Student: The target is a bacterial ASCH domain-containing protein: MRDVYPKRKGDGSLFIPLRTEFFDQFRAGTKREEFRPYGPRWNERTCKPGRKVTLSRGYSRDRLKGKVAGFRVDENPIALPGWLECYGEGGKAACIEIEL

The starting minibinder is: QDIGDVSMSAKLKDGRLYVEIPVKTDKGRLYIKVDLIKVGNKYKVDLNTIIRKAESGEISKENAILFLSILSEDHVAHDYIDKLAKEVILKNQ

In silico complex, binder last:
Amino acid sequence: MRDVYPKRKGDGSLFIPLRTEFFDQFRAGTKREEFRPYGPRWNERTCKPGRKVTLSRGYSRDRLKGKVAGFRVDENPIALPGWLECYGEGGKAACIEIEL
Amino acid sequence: QDIGDVSMSAKLKDGRLYVEIPVKTDKGRLYIKVDLIKVGNKYKVDLNTIIRKAESGEISKENAILFLSILSEDHVAHDYIDKLAKEVILKNQ
């Protein structure tokens, strides 16, 4: 069965699309950690330290390259900046430290 | 469940407003077209497009799950799609 998914492993880079303000904060060095819902996409296997990272301004072609510097799970992510507005209550956060 | 590099562009053609998501196949690059609808003052994807394409076999179930995850759950995707839609509408005035 043919797979229409756009890659054959790609470059192995972890793809992280970001809102423009957060993308610009990574570029400026004032943001070093990204928070995503812990689950099948964002976990210890997909976010291994040393893995290459591609940050994207939205879904444009404007990209930053880096690597995963660390990974942790926040069991109570409500206190994380912006978490409640984006994901609501419940669930865990994949906290992905990124070094450009 | 690892998501590869994804990009999107919007088109307005023959009165139809949609986004295109490029995918690679063994026959080259293909563009999946996903209709947009206006809800209030925002443009959003019509997720039924993805469901129909998966049911017909045009896209795999795995890709359908990926696209539904991005298009329905990802706030970055929602904001980006609304921006793209408004830009293409303005450009076609």

Tutor: Structures and outcomes here are computed, not measured, with each effect judged by comparing how predicted interfaces score.

Student: What does D26->G do in the first trial?

Tutor: Computed binding is essentially unchanged. This binder loop position makes no lasting target contact with either residue. Binder S60 gains contact with target Y5, but the starting design remains the baseline.

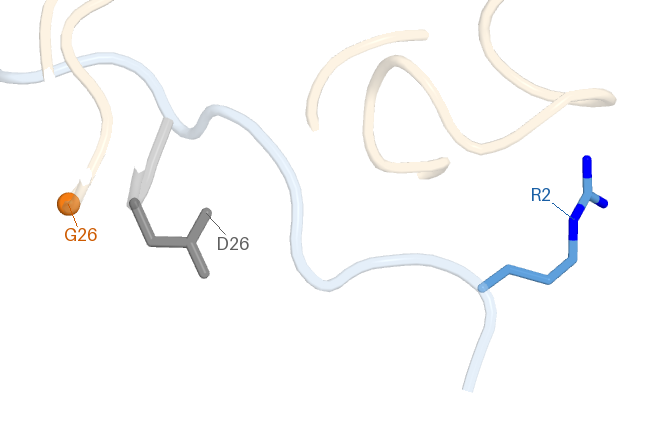
D26->G near target R2, with the old side chain gray, the new one orange and target residues blue. Only one of the repeated predictions is pictured each time, with dashes for its possible hydrogen bonds; the text goes by what most predictions agree on, which may be fewer bonds.

Student: And D2->N?

Tutor: It is a better predicted binder and becomes the baseline. In the binder's opening loop, D2 forms a salt bridge with target R51. Neutral N2 hydrogen-bonds to R51 instead and rests against target G12. Binder D26 also gains a backbone hydrogen bond with target K7, so the benefit may be partly indirect.

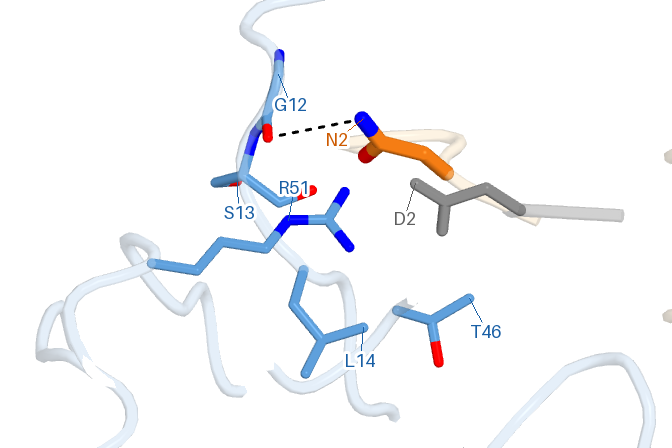
D2->N with target G12, S13, L14, T46 and R51.

Student: What about N41->D/H78->Y/K91->L?

Tutor: Computed binding drops sharply, and no reliable pose emerges. None of these binder positions has a steady hold on the target in the baseline, so contacts do not explain the loss.

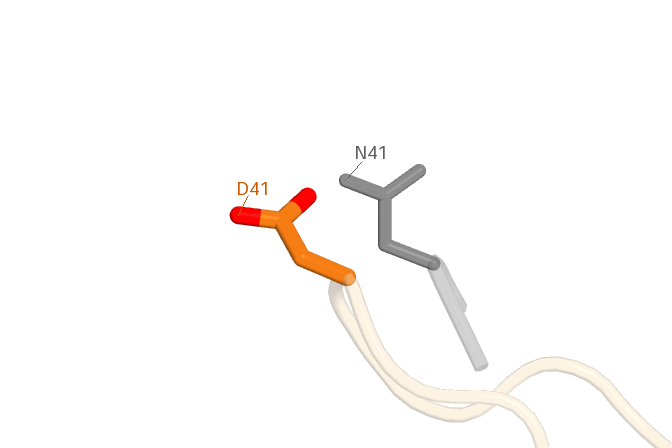
N41->D, with no target residue close enough to draw.

Student: How does G4->P/Y80->H fare?

Tutor: It is expected to be a much weaker binder, with its placement uncertain. Binder Y80, in the third helix, lies against target G58, Y59 and S60 and hydrogen-bonds to the backbone of S60. Histidine may not reach as far, while proline could distort the binder's first strand. Either could be responsible.

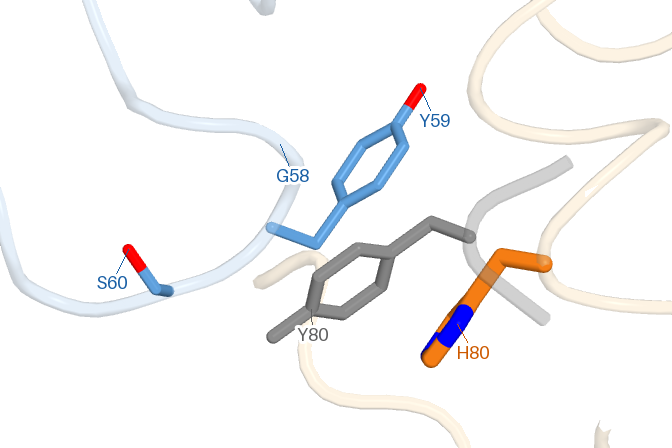
Y80->H with target G58, Y59 and S60.

Student: What happens with S7->F?

Tutor: It is far inferior by the score and has no dependable pose. Binder S7, in the first strand, only grazes target Y59, S60, R61 and R63. A bulky ring may be hard to accommodate in this baseline's arrangement.

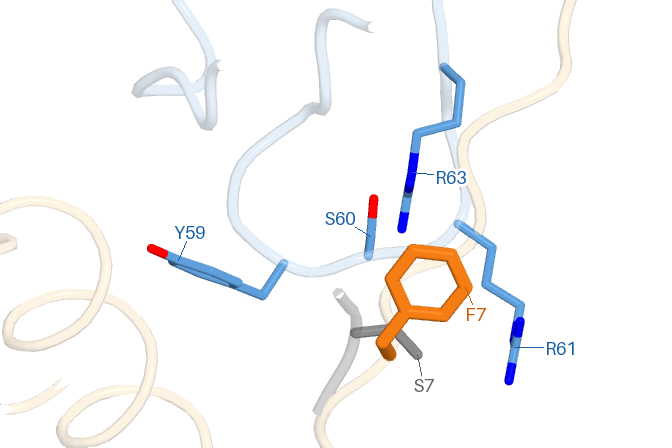
S7->F laid onto the earlier pose, with target Y59, S60, R61 and R63.

Student: And A77->W?

Tutor: This mutation is predicted to destabilize the complex severely, leaving the pose unresolved. Binder A77 sits against target Y59 from the third helix. Its methyl group probably fills a space too tight for tryptophan.

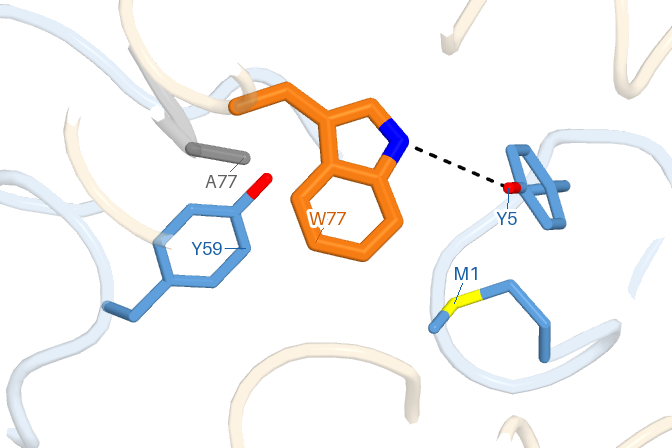
A77->W with target M1, Y5 and Y59.

Student: What does N2->D/S7->N give?

Tutor: A much poorer predicted binder, with no trustworthy pose. It gives up binder N2's contacts with target G12 and R51. Since D2 simply restores the starting residue, suspicion falls mainly on N7, though serine's faint contacts there offer little explanation.

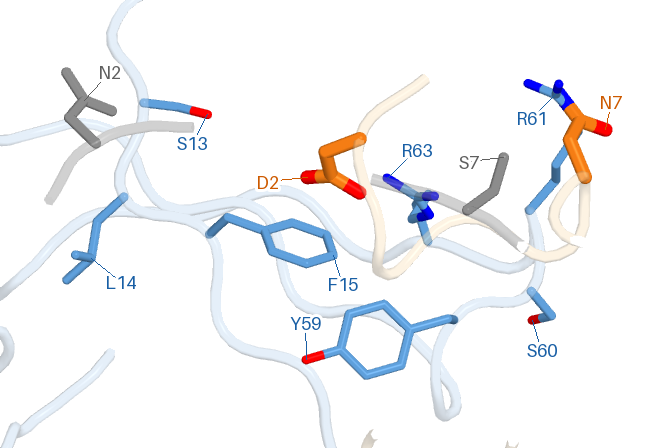
N2->D/S7->N laid onto the earlier pose, with target S13 to F15, Y59 to R61 and R63.

Student: How about Q1->S/M8->A/K24->Y?

Tutor: Computed binding falls steeply, and the pose is in doubt. Binder M8 lies against target Y59 and pairs with its backbone, while binder K24 pairs with the backbone of target K9. Binder Q1 merely brushes target T46. Alanine would remove most of M8's hydrophobic surface, a plausible but unseparated cause.

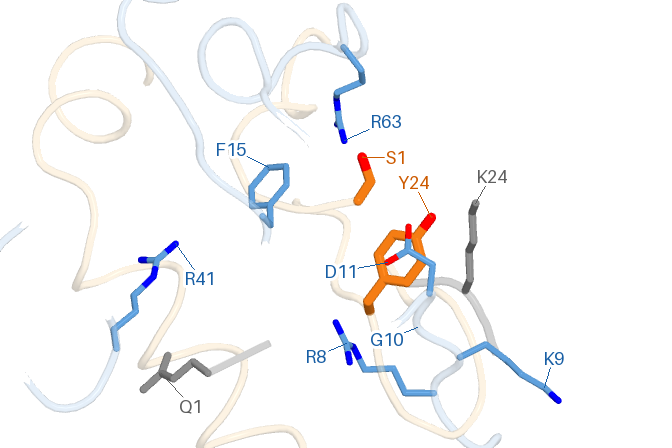
K24->Y and Q1->S laid onto the earlier pose, with target R8 to D11, F15, R41 and R63.

Student: And M8->I/S60->T/I70->F?

Tutor: The score ranks it far inferior, without a credible pose. Binder M8 and I70 both touch target Y59, and binder S60 touches target Y5. Added branching or bulk could spoil the fit at any of them.

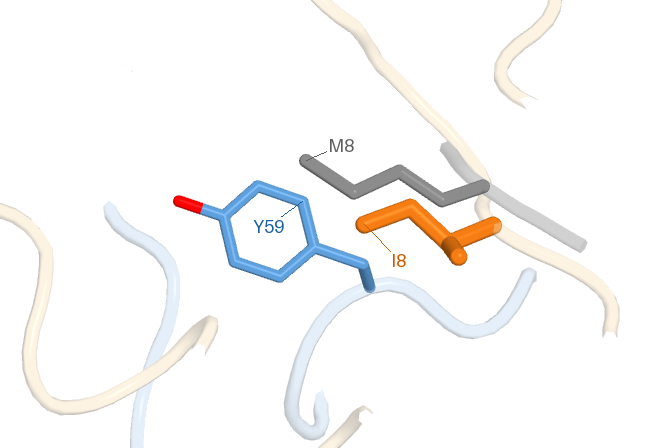
M8->I with target Y59.

Student: What about T25->N/S56->A?

Tutor: It is a poorer predicted binder, and its position is uncertain. Binder T25, in the second strand, rests on target P6 and K7, whereas binder S56 has no regular contact. Threonine suits strands better than asparagine does, which may contribute.

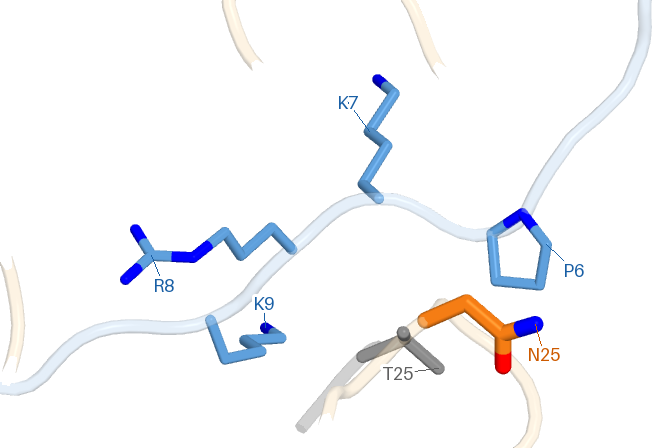
T25->N laid onto the earlier pose, with target P6, K7, R8 and K9.

Student: How does N2->Q/M8->V/S60->D do?

Tutor: Expected binding is far weaker, with no settled pose. The mutations lengthen the binder amide that meets target R51, shorten the side chain on target Y59 and put a charge beside target Y5. Every replacement of M8 so far accompanies a large loss, but always alongside other mutations.

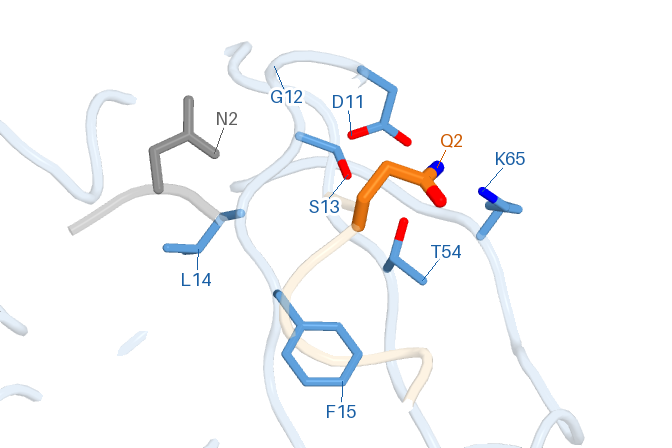
N2->Q laid onto the earlier pose, with target D11 to F15, T54 and K65.

Student: And G4->E/S7->F/S72->K?

Tutor: Computed binding goes up greatly, making this the baseline. Where binder G4 only skims the target, E4 hydrogen-bonds to the backbone of target G12. Binder F7 lies against target S60 and R61, whose long side chain suits an aromatic neighbour. Binder position 72 still makes no steady contact. The pose shifts, and binder N2 and K24 lose their contact with target G12 and backbone bond to K9, respectively. Since S7->F alone is a large loss, the ring apparently depends on one or both companion mutations.

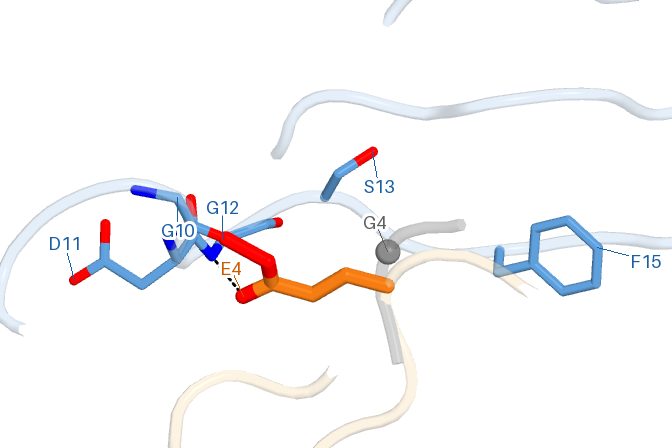
G4->E with target G10 to S13 and F15.

Student: What does N2->D/E4->N do here?

Tutor: It is superior by the score and is carried forward. Binder N2 hardly reaches target R51 in the shifted pose, and D2 restores the salt bridge. Binder N4 keeps E4's hydrogen bond to the target G12 backbone, adds one to that of S13 and nestles against G10 and G12. A short amide seems well suited to this exposed backbone. Binder T25 also pairs with the backbone of target G10. The two mutations' shares cannot be separated.

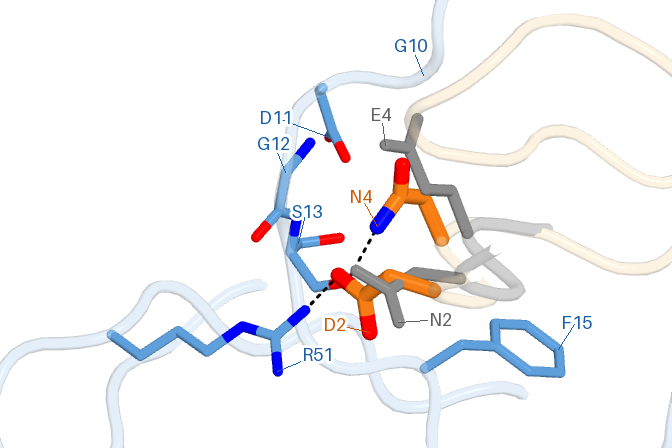
E4->N and N2->D with target G10 to S13, F15 and R51.

Student: Then N4->R/K27->S/K53->V?

Tutor: It is expected to be a far weaker binder, and no convincing pose remains. Binder K27 and K53 have little or no target contact, so the likeliest cause is a long arginine disrupting N4's close fit to the target loop.

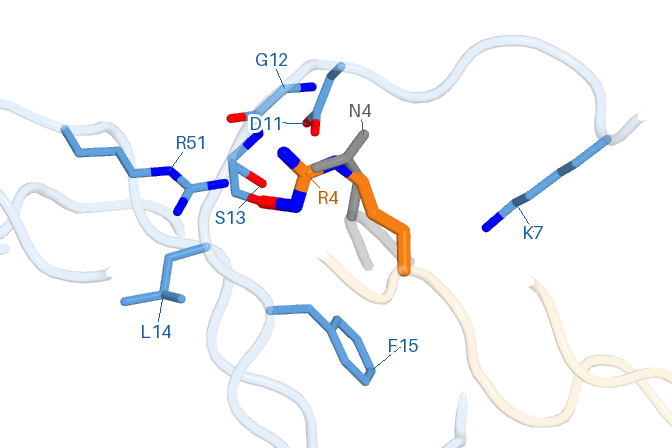
N4->R with target K7, D11 to F15 and R51.

Student: What about K24->T/K27->L/D79->E?

Tutor: Predicted binding stays about level, so the baseline stands. Binder positions 24 and 27 remain peripheral. In the third helix, the longer E79 forms a salt bridge with target R19, which D79 scarcely reaches, but binder V76 loses contact with target Y59. These changes may offset each other.

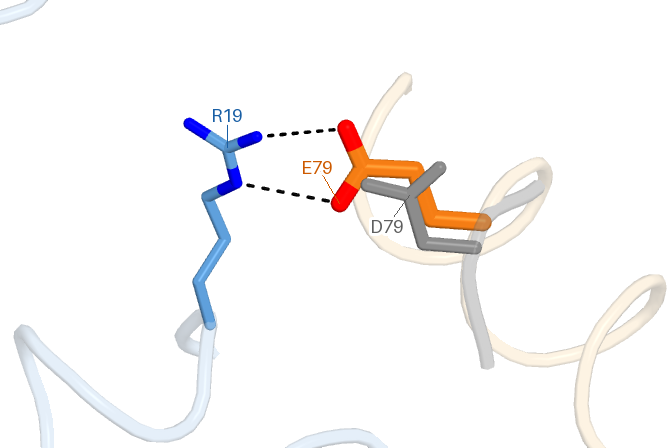
D79->E with target R19.

Student: And I3->M?

Tutor: Computed binding goes down a long way. Both residues touch target F15, but with methionine the pose shifts, and neighbouring binder N4 loses its contacts with target G10 and G12. The stiffer, branched isoleucine may hold this binder segment in register.

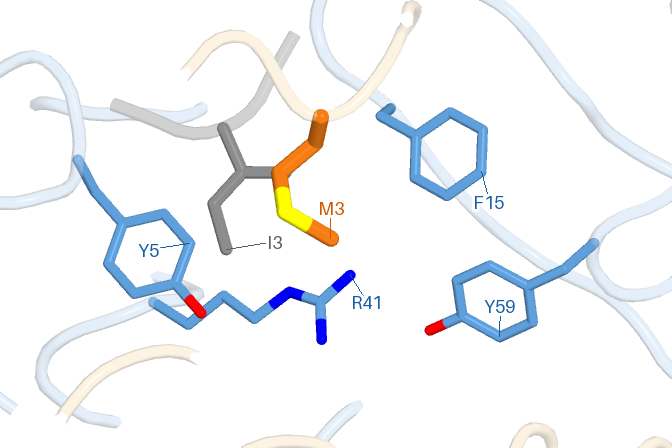
I3->M with target Y5, F15, R41 and Y59.

Student: How does G28->A/L30->A fare?

Tutor: It is inferior by the score. These third-strand binder positions lose their faint target contacts, and the pose moves. Binder D2 loses its salt bridge with target R51, while binder N4 gives up contacts at target G10 and G12 for F15, T54 and R63. Residues at the margin may help position the main contacts.

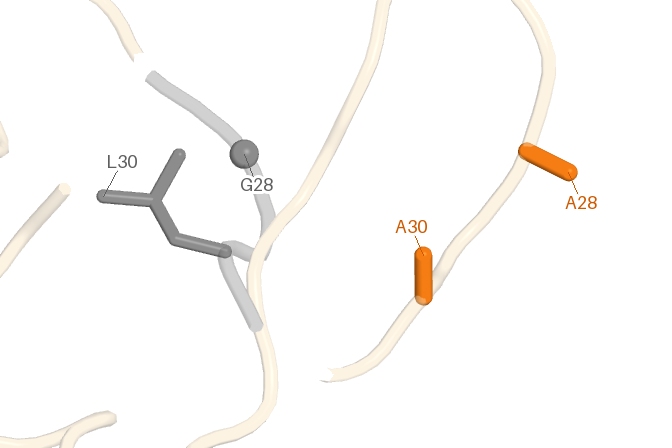
G28->A/L30->A, with the old binder laid onto the new pose and no target residue close enough to draw.

Student: And K27->Y/V76->D?

Tutor: The pair is predicted to destabilize the complex greatly. Binder V76 sits against target P17, L18 and Y59. D76 instead makes a salt bridge and a hydrogen bond with target R19, which probably cannot repay the lost hydrophobic contact. Binder I70 also loses target Y59, and binder N4 loses target G10. Binder Y27 makes no steady contact, though it may share the blame.

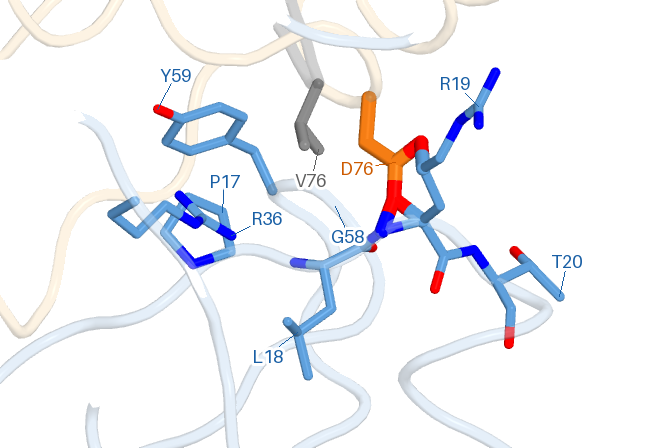
V76->D with target P17 to T20, R36, G58 and Y59.

Student: Which design is best overall?

Tutor: The baseline left by N2->D/E4->N. It differs from the start by G4->N/S7->F/S72->K and is a far better predicted binder, with a confidently modelled interface.

Its sequence is: QDINDVFMSAKLKDGRLYVEIPVKTDKGRLYIKVDLIKVGNKYKVDLNTIIRKAESGEISKENAILFLSILKEDHVAHDYIDKLAKEVILKNQ

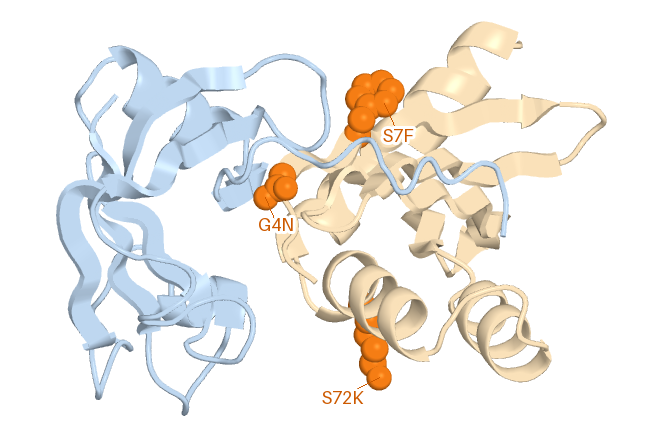
The whole final complex, with the target pale blue, the binder pale orange and side chains that differ from the start as orange spheres.

Student: What does this target want from a binder?

Tutor: The predictions favor a close, largely hydrophobic pocket around target Y59, made from binder V6, M8, I70, V76, A77 and Y80, with hydrogen bonds from D74 and the M8 backbone. Position 77 appears to need a small side chain, and 76 a nonpolar one that also covers target P17 and L18. Binder H75 extends the interface to target C86 and Y87.

Along the binder's opening segment, they favor branched I3 on target F15, a short amide at 4 for the backbone of target G12 and S13, and acidic D2 and D5 facing target R51 and R63. Aromatic F7 fits against target S60 and R61, but is favored only alongside the changes at 4 and 72.

They argue against bulk at 77, methionine at 3 and, less directly, proline or arginine at 4 and replacing M8 or Y80. They also disfavor trading hydrophobic contact for a salt bridge to target R19.